Engineer: The target is the choline transporter from Enterobacteriaceae.

Target sequence: MKRFMDDVIQPAMTLVQEELNKQGTISHISDAVEDRIRLEVDLGNELNFIYEVRLRGYSSPTFALAAMDNNEQQTEQHRYYRAEVYLKEGGQNYDVMGWNQEQLINDILDQYEKHLHFLHLVR

Starting minibinder: HSSLGPMTFPQRVLVHRLMIIYVEVEGDFRAFARRARELGLSEAEVERYYREVARQAREFAAAQ

The predicted pose of the binder on its target:
């Protein structure tokens, strides 16, 4: 599970951060919190752009009604993971689990573009 | 539709930087061109990127 964070999320954010900095835009990656990686782009006196991925585990209960009368149902929960993108505190998220690096890079850039347009409209 | 066609990753980042400049100079081409030339763009590149940035600004405003 953390393999997705290490193999896709971290490298994608690193490539974006390195290119932004190479072109003179200050940005940094925060990865000290387990299961969270956050790219932040410094826009001076404007609202910074934030792209944070959180790895979240979920459990689905086994469908017990169908199984209650004739077999030992596994006591194990069915576990699955989402890699959830957050663009602001308390905002909406969406799942990018299973994406490749190119897809993630393109999404970071798409969201950054939307952020810049939003800032320029609200002034 | 895009005046630049498909963009490479570095080109997309450059367009984002140029969008910031476009707003700072309030869309003035001469001021934009000076700032873009300081970043190393040629005269031809400045014109091409200005058209793309201005197009994006119009399309985004229209979508609101």
């Amino acid at each position: 599970m953390k393999r997705f964070m290490d193999d896709v999320i971290q490298p994608a954010m690193t490539l974006v951060q390195e290119e932004l900095n190479k072109q003179g835009t200050i940005s940094h990656i925060s990865d000290a919190v387990e299961d969270r990686i956050r790219l932040e782009v410094d826009l001076g006196n404007e609202l910074n752009f934030i792209y944070e991925v959180r790895l979240r585990g979920y459990s689905s209960p086994t469908f017990a009604l169908a199984a209650m009368d004739n077999n030992e149902q596994q006591t194990e929960q069915h576990r699955y993971y989402r890699a959830e993108v957050y663009l602001k505190e308390g905002g909406q998220n969406y799942d990018v689990m299973g994406w490749n690096q190119e897809q993630l890079i393109n999404d970071i850039l798409d969201q950054y573009e939307k952020h810049l347009h939003f800032l320029h409209l609200v002034r | 539709h895009s005046s630049l066609g498909p963009m490479t990753f570095p080109q997309r980042v450059l367009v984002h930087r140029l969008m910031i400049i476009y707003v700072e100079v309030e869309g003035d081409f001469r001021a934009f061109a000076r700032r873009a030339r300081e970043l190393g763009l040629s005269e031809a590149e400045v014109e091409r990127y200005y058209r793309e940035v201005a197009r994006q600004a119009r399309e985004f405003a229209a979508a609101q």

Analyst: All structures and binding effects here are computed predictions, not experimental measurements.

Engineer: Relative to the starting design, is the I20Q variant a tighter or a looser binder?

Analyst: Looser, by prediction, so the start remains the incumbent. In the binder's first helix, I20 rests against target L116. Glutamine lies against target L43 instead, while binder V23 gains contact with target R123. Giving up a hydrophobic pairing may be the cost.

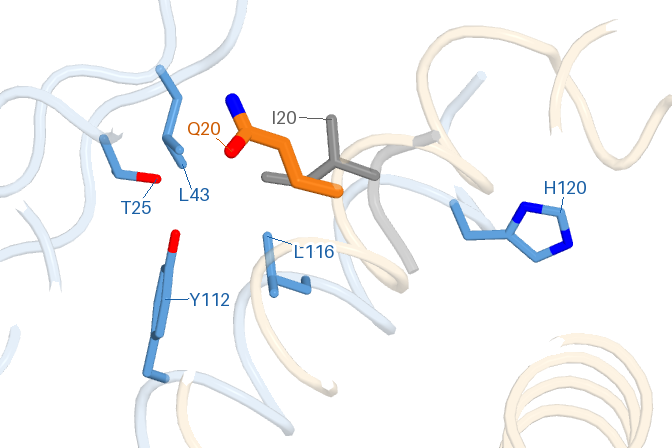
I20Q, with the old side chain gray, the new one orange and target residues, including L43 and L116, blue. These views use one predicted model apiece and draw its polar contacts as dashes; the description keeps to bonds found in a majority of the models.

Engineer: Do L14M and F60M together improve or spoil binding?

Analyst: They are predicted to spoil it badly. M14 adds contact with target Q23. In the third helix, M60 keeps target H117 and L121 but trades F118 for H120, and binder M19 loses target H117. The missing aromatic ring may matter, though neither substitution is isolated.

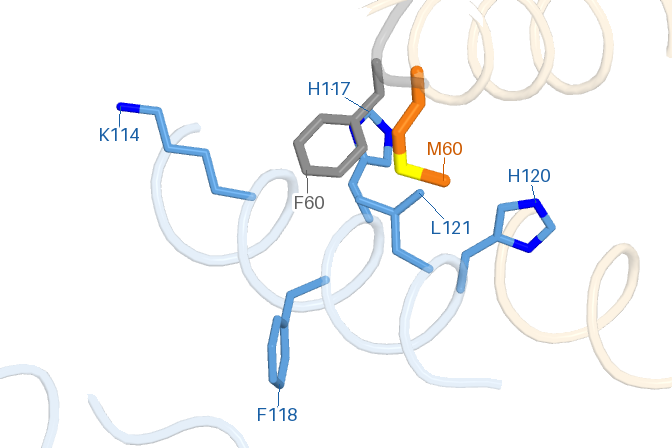
F60M beside target H117, F118, H120 and L121.

Engineer: Tell me if combining V13A, L14I and V23A compromises binding.

Analyst: Yes, predicted binding is severely compromised. In the incumbent, V13 nestles against target E19, L20 and Q23, the L14 backbone hydrogen-bonds to that same Q23, and V23 meets target H120. The variant cannot be placed reliably, so there are no new contacts to explain the loss.

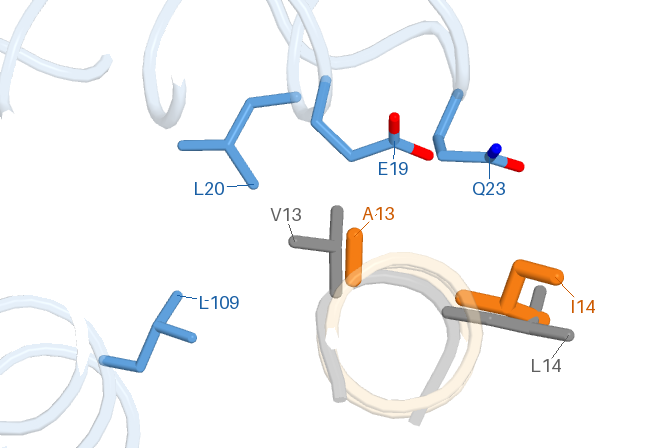
V13A and L14I with target E19, L20 and Q23.

Engineer: Comment on whether F9W favours or disfavours binding.

Analyst: It disfavours binding in the model. Both rings touch target L15, V16, E19, I105 and L109. Some packing appears elsewhere, but binder P10 and R17 lose their hydrogen bonds with target Q23, suggesting that the bulkier tryptophan shifts the first helix.

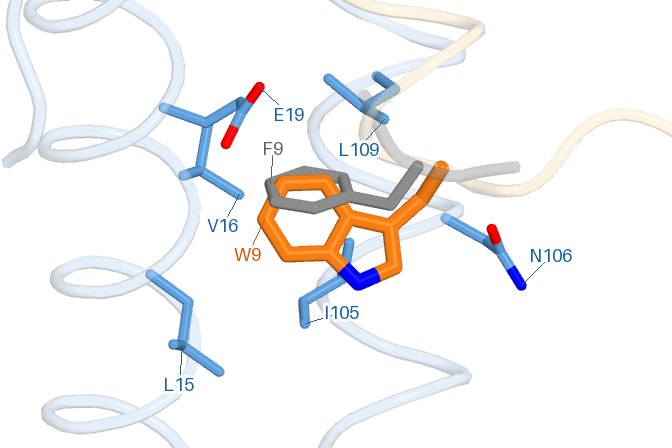
F9W among target L15, V16, E19, I105 and L109.

Engineer: Is the L14E variant tighter or looser than the incumbent?

Analyst: It is predicted to be far looser. L14 bonds to target Q23 through its backbone, which glutamate could also do. The added charge may be unwelcome, but with no dependable bound arrangement, the cause stays open.

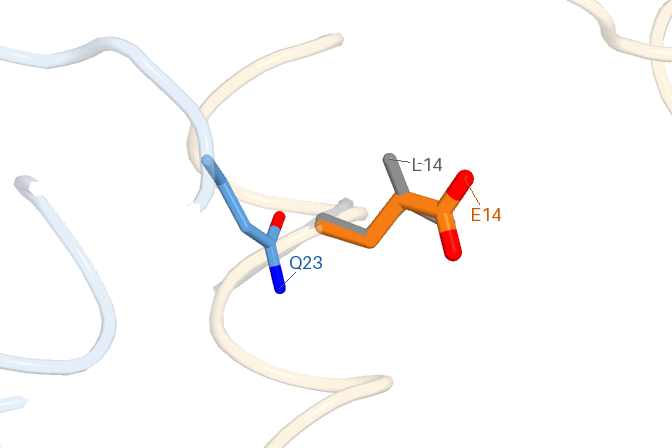
L14E next to target Q23.

Engineer: Does V13L tend to improve or spoil binding?

Analyst: It greatly spoils computed binding. Leucine keeps target E19 and L20 but leaves Q23 for L109 and Y112, and binder M19 loses target H117. This spot probably fits compact valine better than a longer side chain.

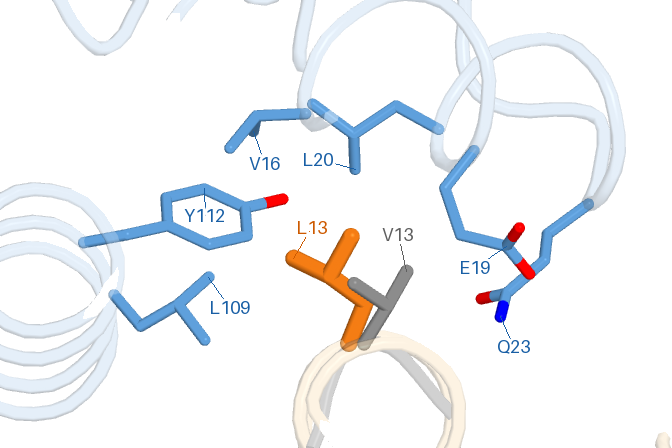
V13L amid target E19, L20, Q23, L109 and Y112.

Engineer: Tell me if I20Q with Q56E compromises binding.

Analyst: It doesn't; it strengthens predicted binding, and this design becomes the incumbent. Position 20 again swaps target L116 for L43. Binder R17 gains a hydrogen bond to the target G24 backbone, while binder Y22 and V23 reach target H120 and L119, respectively. Since I20Q alone hurts, Q56E appears to make the difference in this pairing. Its own surroundings don't explain why, as it puts a negative charge near target E113.

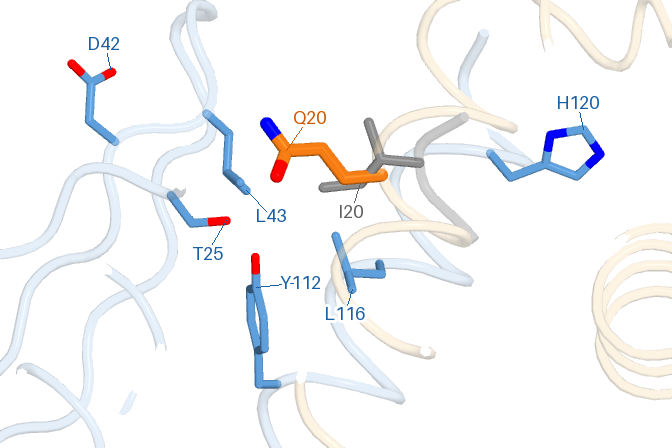
I20Q with target T25, L43 and L116.

Engineer: Comment on whether H16L favours or disfavours binding.

Analyst: It strongly favours predicted binding and is carried forward. In the first helix, H16 lies against target L109, Y112, E113 and L116. Leucine keeps all but L116, which binder M19 also loses. The gain plausibly comes from chemistry: leucine is cheaper to bury against a largely hydrophobic surface than polar histidine.

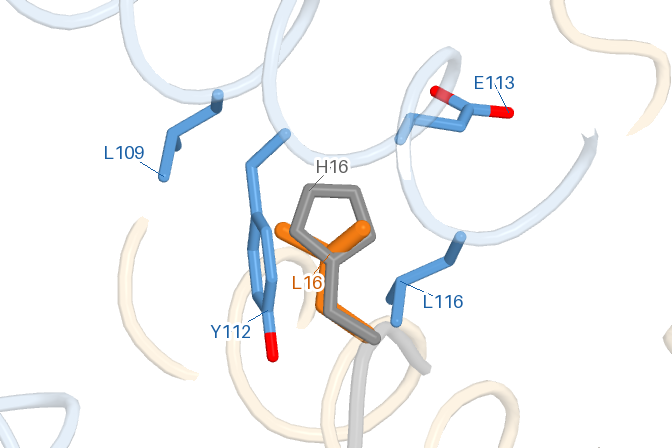
H16L facing target L109, Y112, E113 and L116.

Engineer: With R12K and L14N, is the design tighter or looser?

Analyst: Looser, the prediction says. R12 forms salt bridges with target D110 and E113, whereas lysine bridges only to D110. N14 preserves the backbone bond to target Q23. Binder Q20 gains target Y112 and L116, apparently without compensating. Either substitution could be responsible.

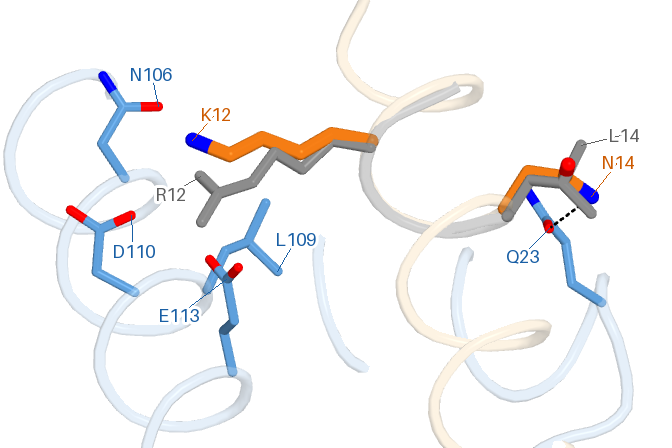
R12K and L14N with target Q23, D110 and E113.

Engineer: Do E26G and A57V improve or spoil binding?

Analyst: They seem to do neither in the model, so the incumbent stays. Glycine removes the binder loop's salt bridge to target R123. Valine in the third helix settles against target H117 and H120, which alanine only grazes, and binder M19 and Q20 gain target L116. The effects may cancel, or each may be small.

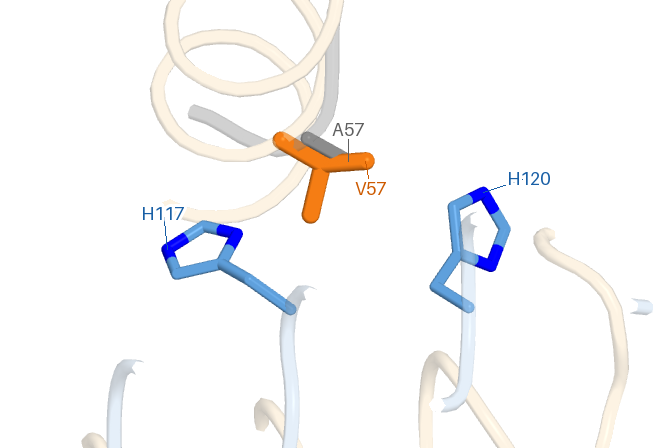
A57V beside target H117 and H120.

Engineer: Tell me if E26G with R58Y compromises binding.

Analyst: No, predicted binding is intact, though no better, and neither is kept. The salt bridge to target R123 disappears again, and binder position 58 has no lasting contact as either residue. That bridge looks dispensable.

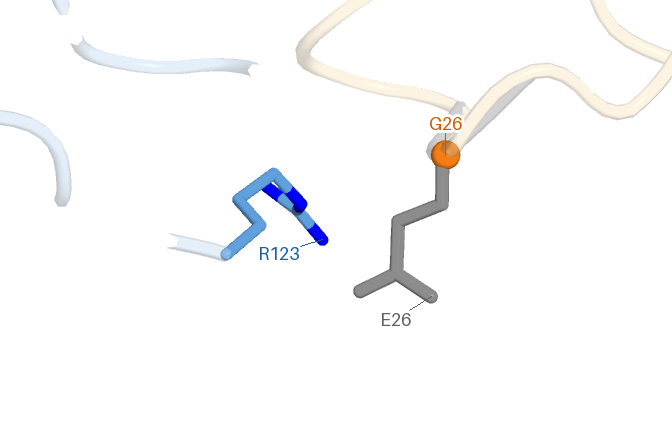
E26G near target R123.

Engineer: Do L14T, F60R and A61V together favour or disfavour binding?

Analyst: They heavily disfavour it, by prediction. T14 adds a hydrogen bond to target Q23, and V61 leans on target L121. R60 hydrogen-bonds to target H117 but loses F118. Putting a charge in place of an aromatic pairing is a plausible cause, though this design cannot single it out.

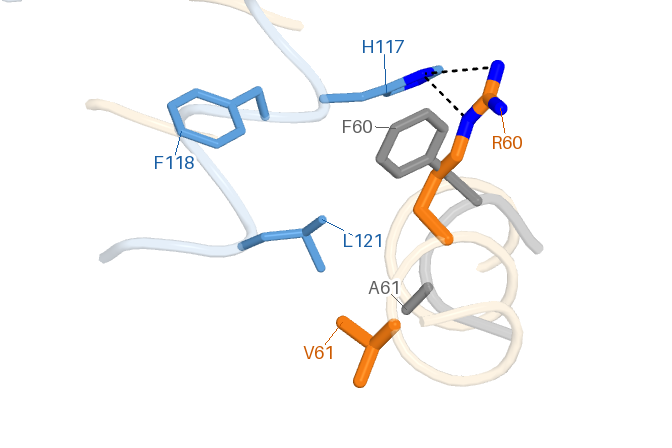
F60R and A61V with target H117, F118 and L121.

Engineer: Is a variant carrying R12K, V13A and Q20P tighter or looser?

Analyst: Far looser, as modelled. K12 loses the bridge to target E113, and A13 scarcely reaches the site valine fills. P20 gives up glutamine's hydrogen bond to target T25 and its contact with L43. Proline may also distort the helix, which would fit binder Y22 and V23 losing contacts, but the blame cannot be divided.

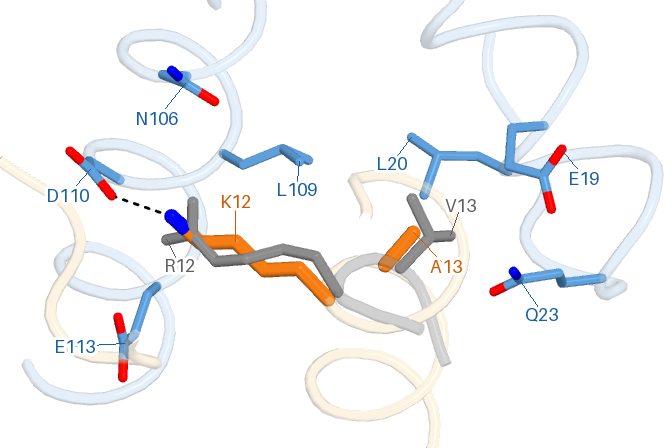
R12K and V13A with target E19, L20, Q23, D110 and E113.

Engineer: Does combining M19L, E26G and A57V improve or spoil binding?

Analyst: It improves predicted binding, and all three enter the incumbent. In the first helix, M19 touches target E113 and H117, whereas leucine touches L116 and H117. G26 again drops its salt bridge, and V57 meets target H117 and H120. Those two substitutions are neutral as a pair, so M19L appears decisive here, perhaps by seating a branched hydrophobic side chain against target L116.

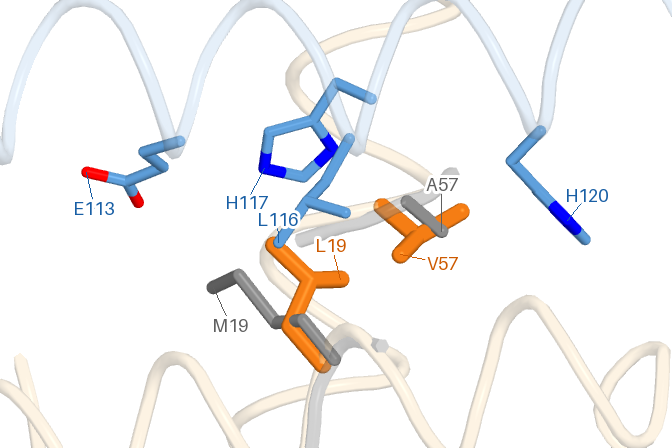
M19L and A57V with target E113, L116, H117 and H120.

Engineer: Tell me if R17K compromises binding.

Analyst: No, computed binding is about the same, and arginine stays. In this incumbent, R17 only brushes target Q23, G24 and T25. Lysine hydrogen-bonds to the target's G24 backbone and to T25, but such bonds may do little more than replace bonds to water.

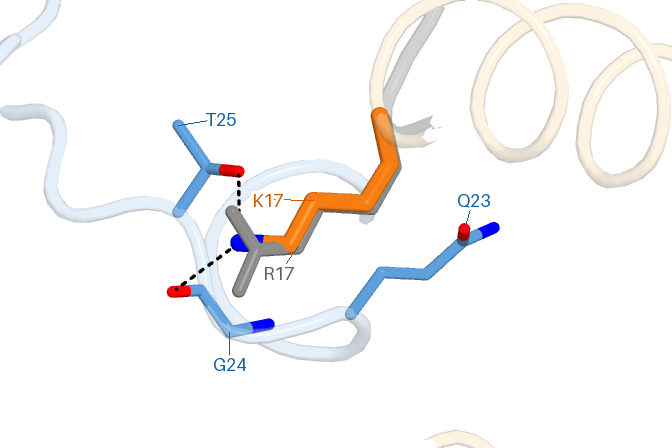
R17K beside target Q23, G24 and T25.

Engineer: Comment on whether R12M with L14K favours or disfavours binding.

Analyst: It does neither in the prediction, leaving the incumbent in place. M12 keeps contact with target L109 but loses the bridges to D110 and E113. K14 retains the backbone bond to target Q23, and binder R17 picks up target Q23 and G24. The bridges therefore seem inessential, at least in this combination.

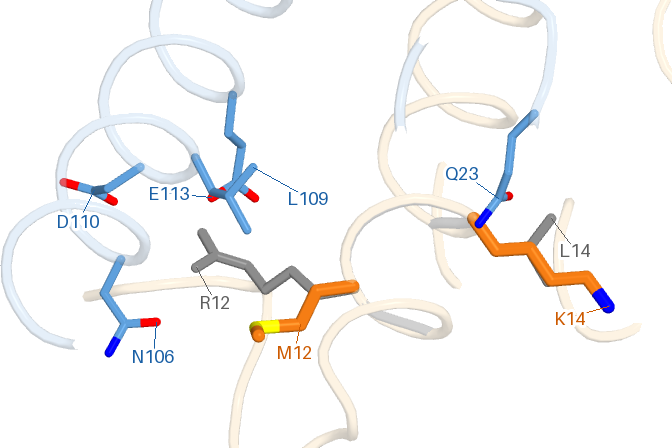
R12M and L14K with target Q23, L109, D110 and E113.

Engineer: Is the design with Q20R and Y22L a tighter or a looser binder?

Analyst: It is expected to be much looser. R20 still touches target L43 and L116 but exchanges the hydrogen bond to T25 for one to the target D42 backbone. L22 keeps target H120, while binder F60 loses target L121. Arginine's bulk and charge or the missing tyrosine ring could each contribute.

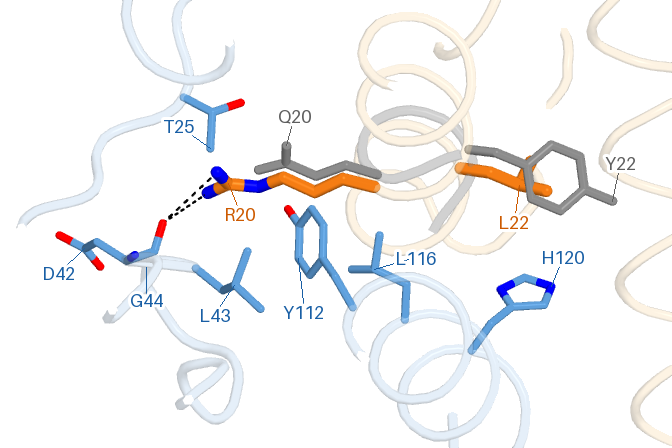
Q20R and Y22L with target T25, D42, L43, L116 and H120.

Engineer: Does E56R tend to improve or spoil binding?

Analyst: Neither, by prediction, so glutamate stays. Arginine turns the like-charge pairing with target E113 into a salt bridge. However, binder R12 loses its own bridge to that residue while bonding to target N106, and binder V57 loses target H120. The arginines may be competing for the same partner.

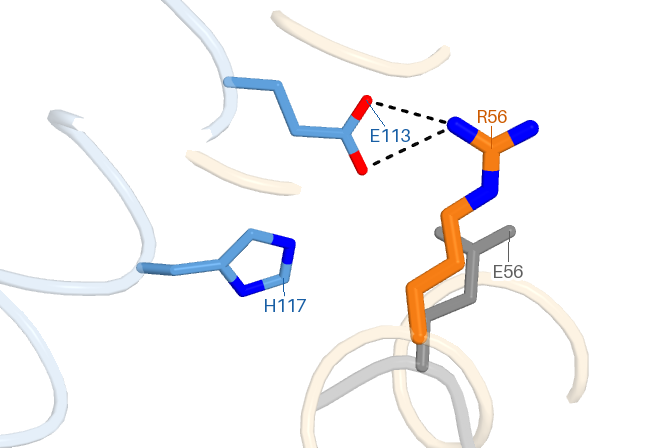
E56R near target E113 and H117.

Engineer: Tell me if E56N with F60L compromises binding.

Analyst: Yes, modelled binding is compromised. N56 removes the charge near target E113 and hydrogen-bonds to target H117. L60 keeps that histidine but loses target F118 and L121. The lost hydrophobic coverage seems the likelier cause, though it is not isolated.

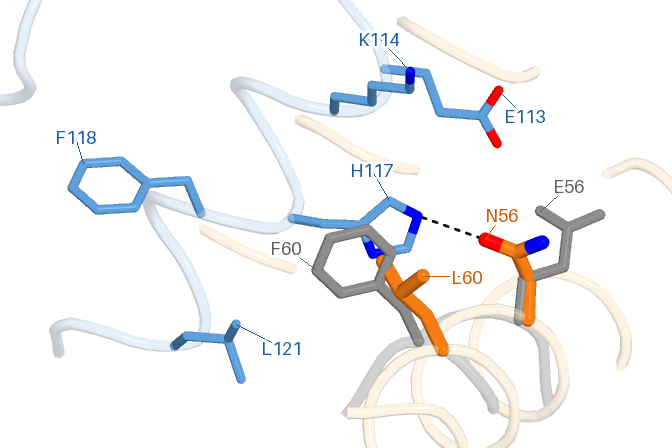
F60L and E56N with target E113, H117, F118 and L121.

Engineer: Which design is best overall?

Analyst: The one carrying H16L, M19L, I20Q, E26G, Q56E and A57V. It is predicted to bind far better than the start, with a confidently modelled interface.

Final sequence: HSSLGPMTFPQRVLVLRLLQIYVEVGGDFRAFARRARELGLSEAEVERYYREVAREVREFAAAQ

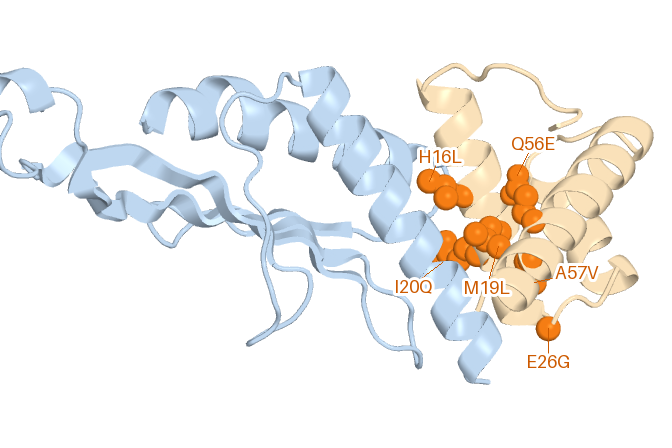
The whole final complex, with the target pale blue, the binder pale orange and side chains that differ from the start as orange spheres.

Engineer: What does this target want from a binder?

Analyst: The predictions favour closely fitting hydrophobic side chains along the binder's first helix. That means phenylalanine at 9, valine at 13, leucine at 19 and, most clearly, leucine at 16 against target L109 and Y112. In the third helix they favour phenylalanine at 60, covering target H117, F118 and L121, although it is only ever replaced alongside other substitutions.

Among polar contacts, the best design holds target Q23 through the backbone of binder P10 and L14. Binder Q20 reaches target T25, but that glutamine is favoured only once position 56 also changes. Extra hydrogen bonds or salt bridges from binder positions 17, 26 and 56 bring no clear predicted gain.

The predictions argue against tryptophan at 9, leucine at 13 and glutamate at 14. With less certainty, because the evidence comes from combinations, they also argue against alanine at 13, proline or arginine at 20, and removing the aromatic rings at 22 and 60.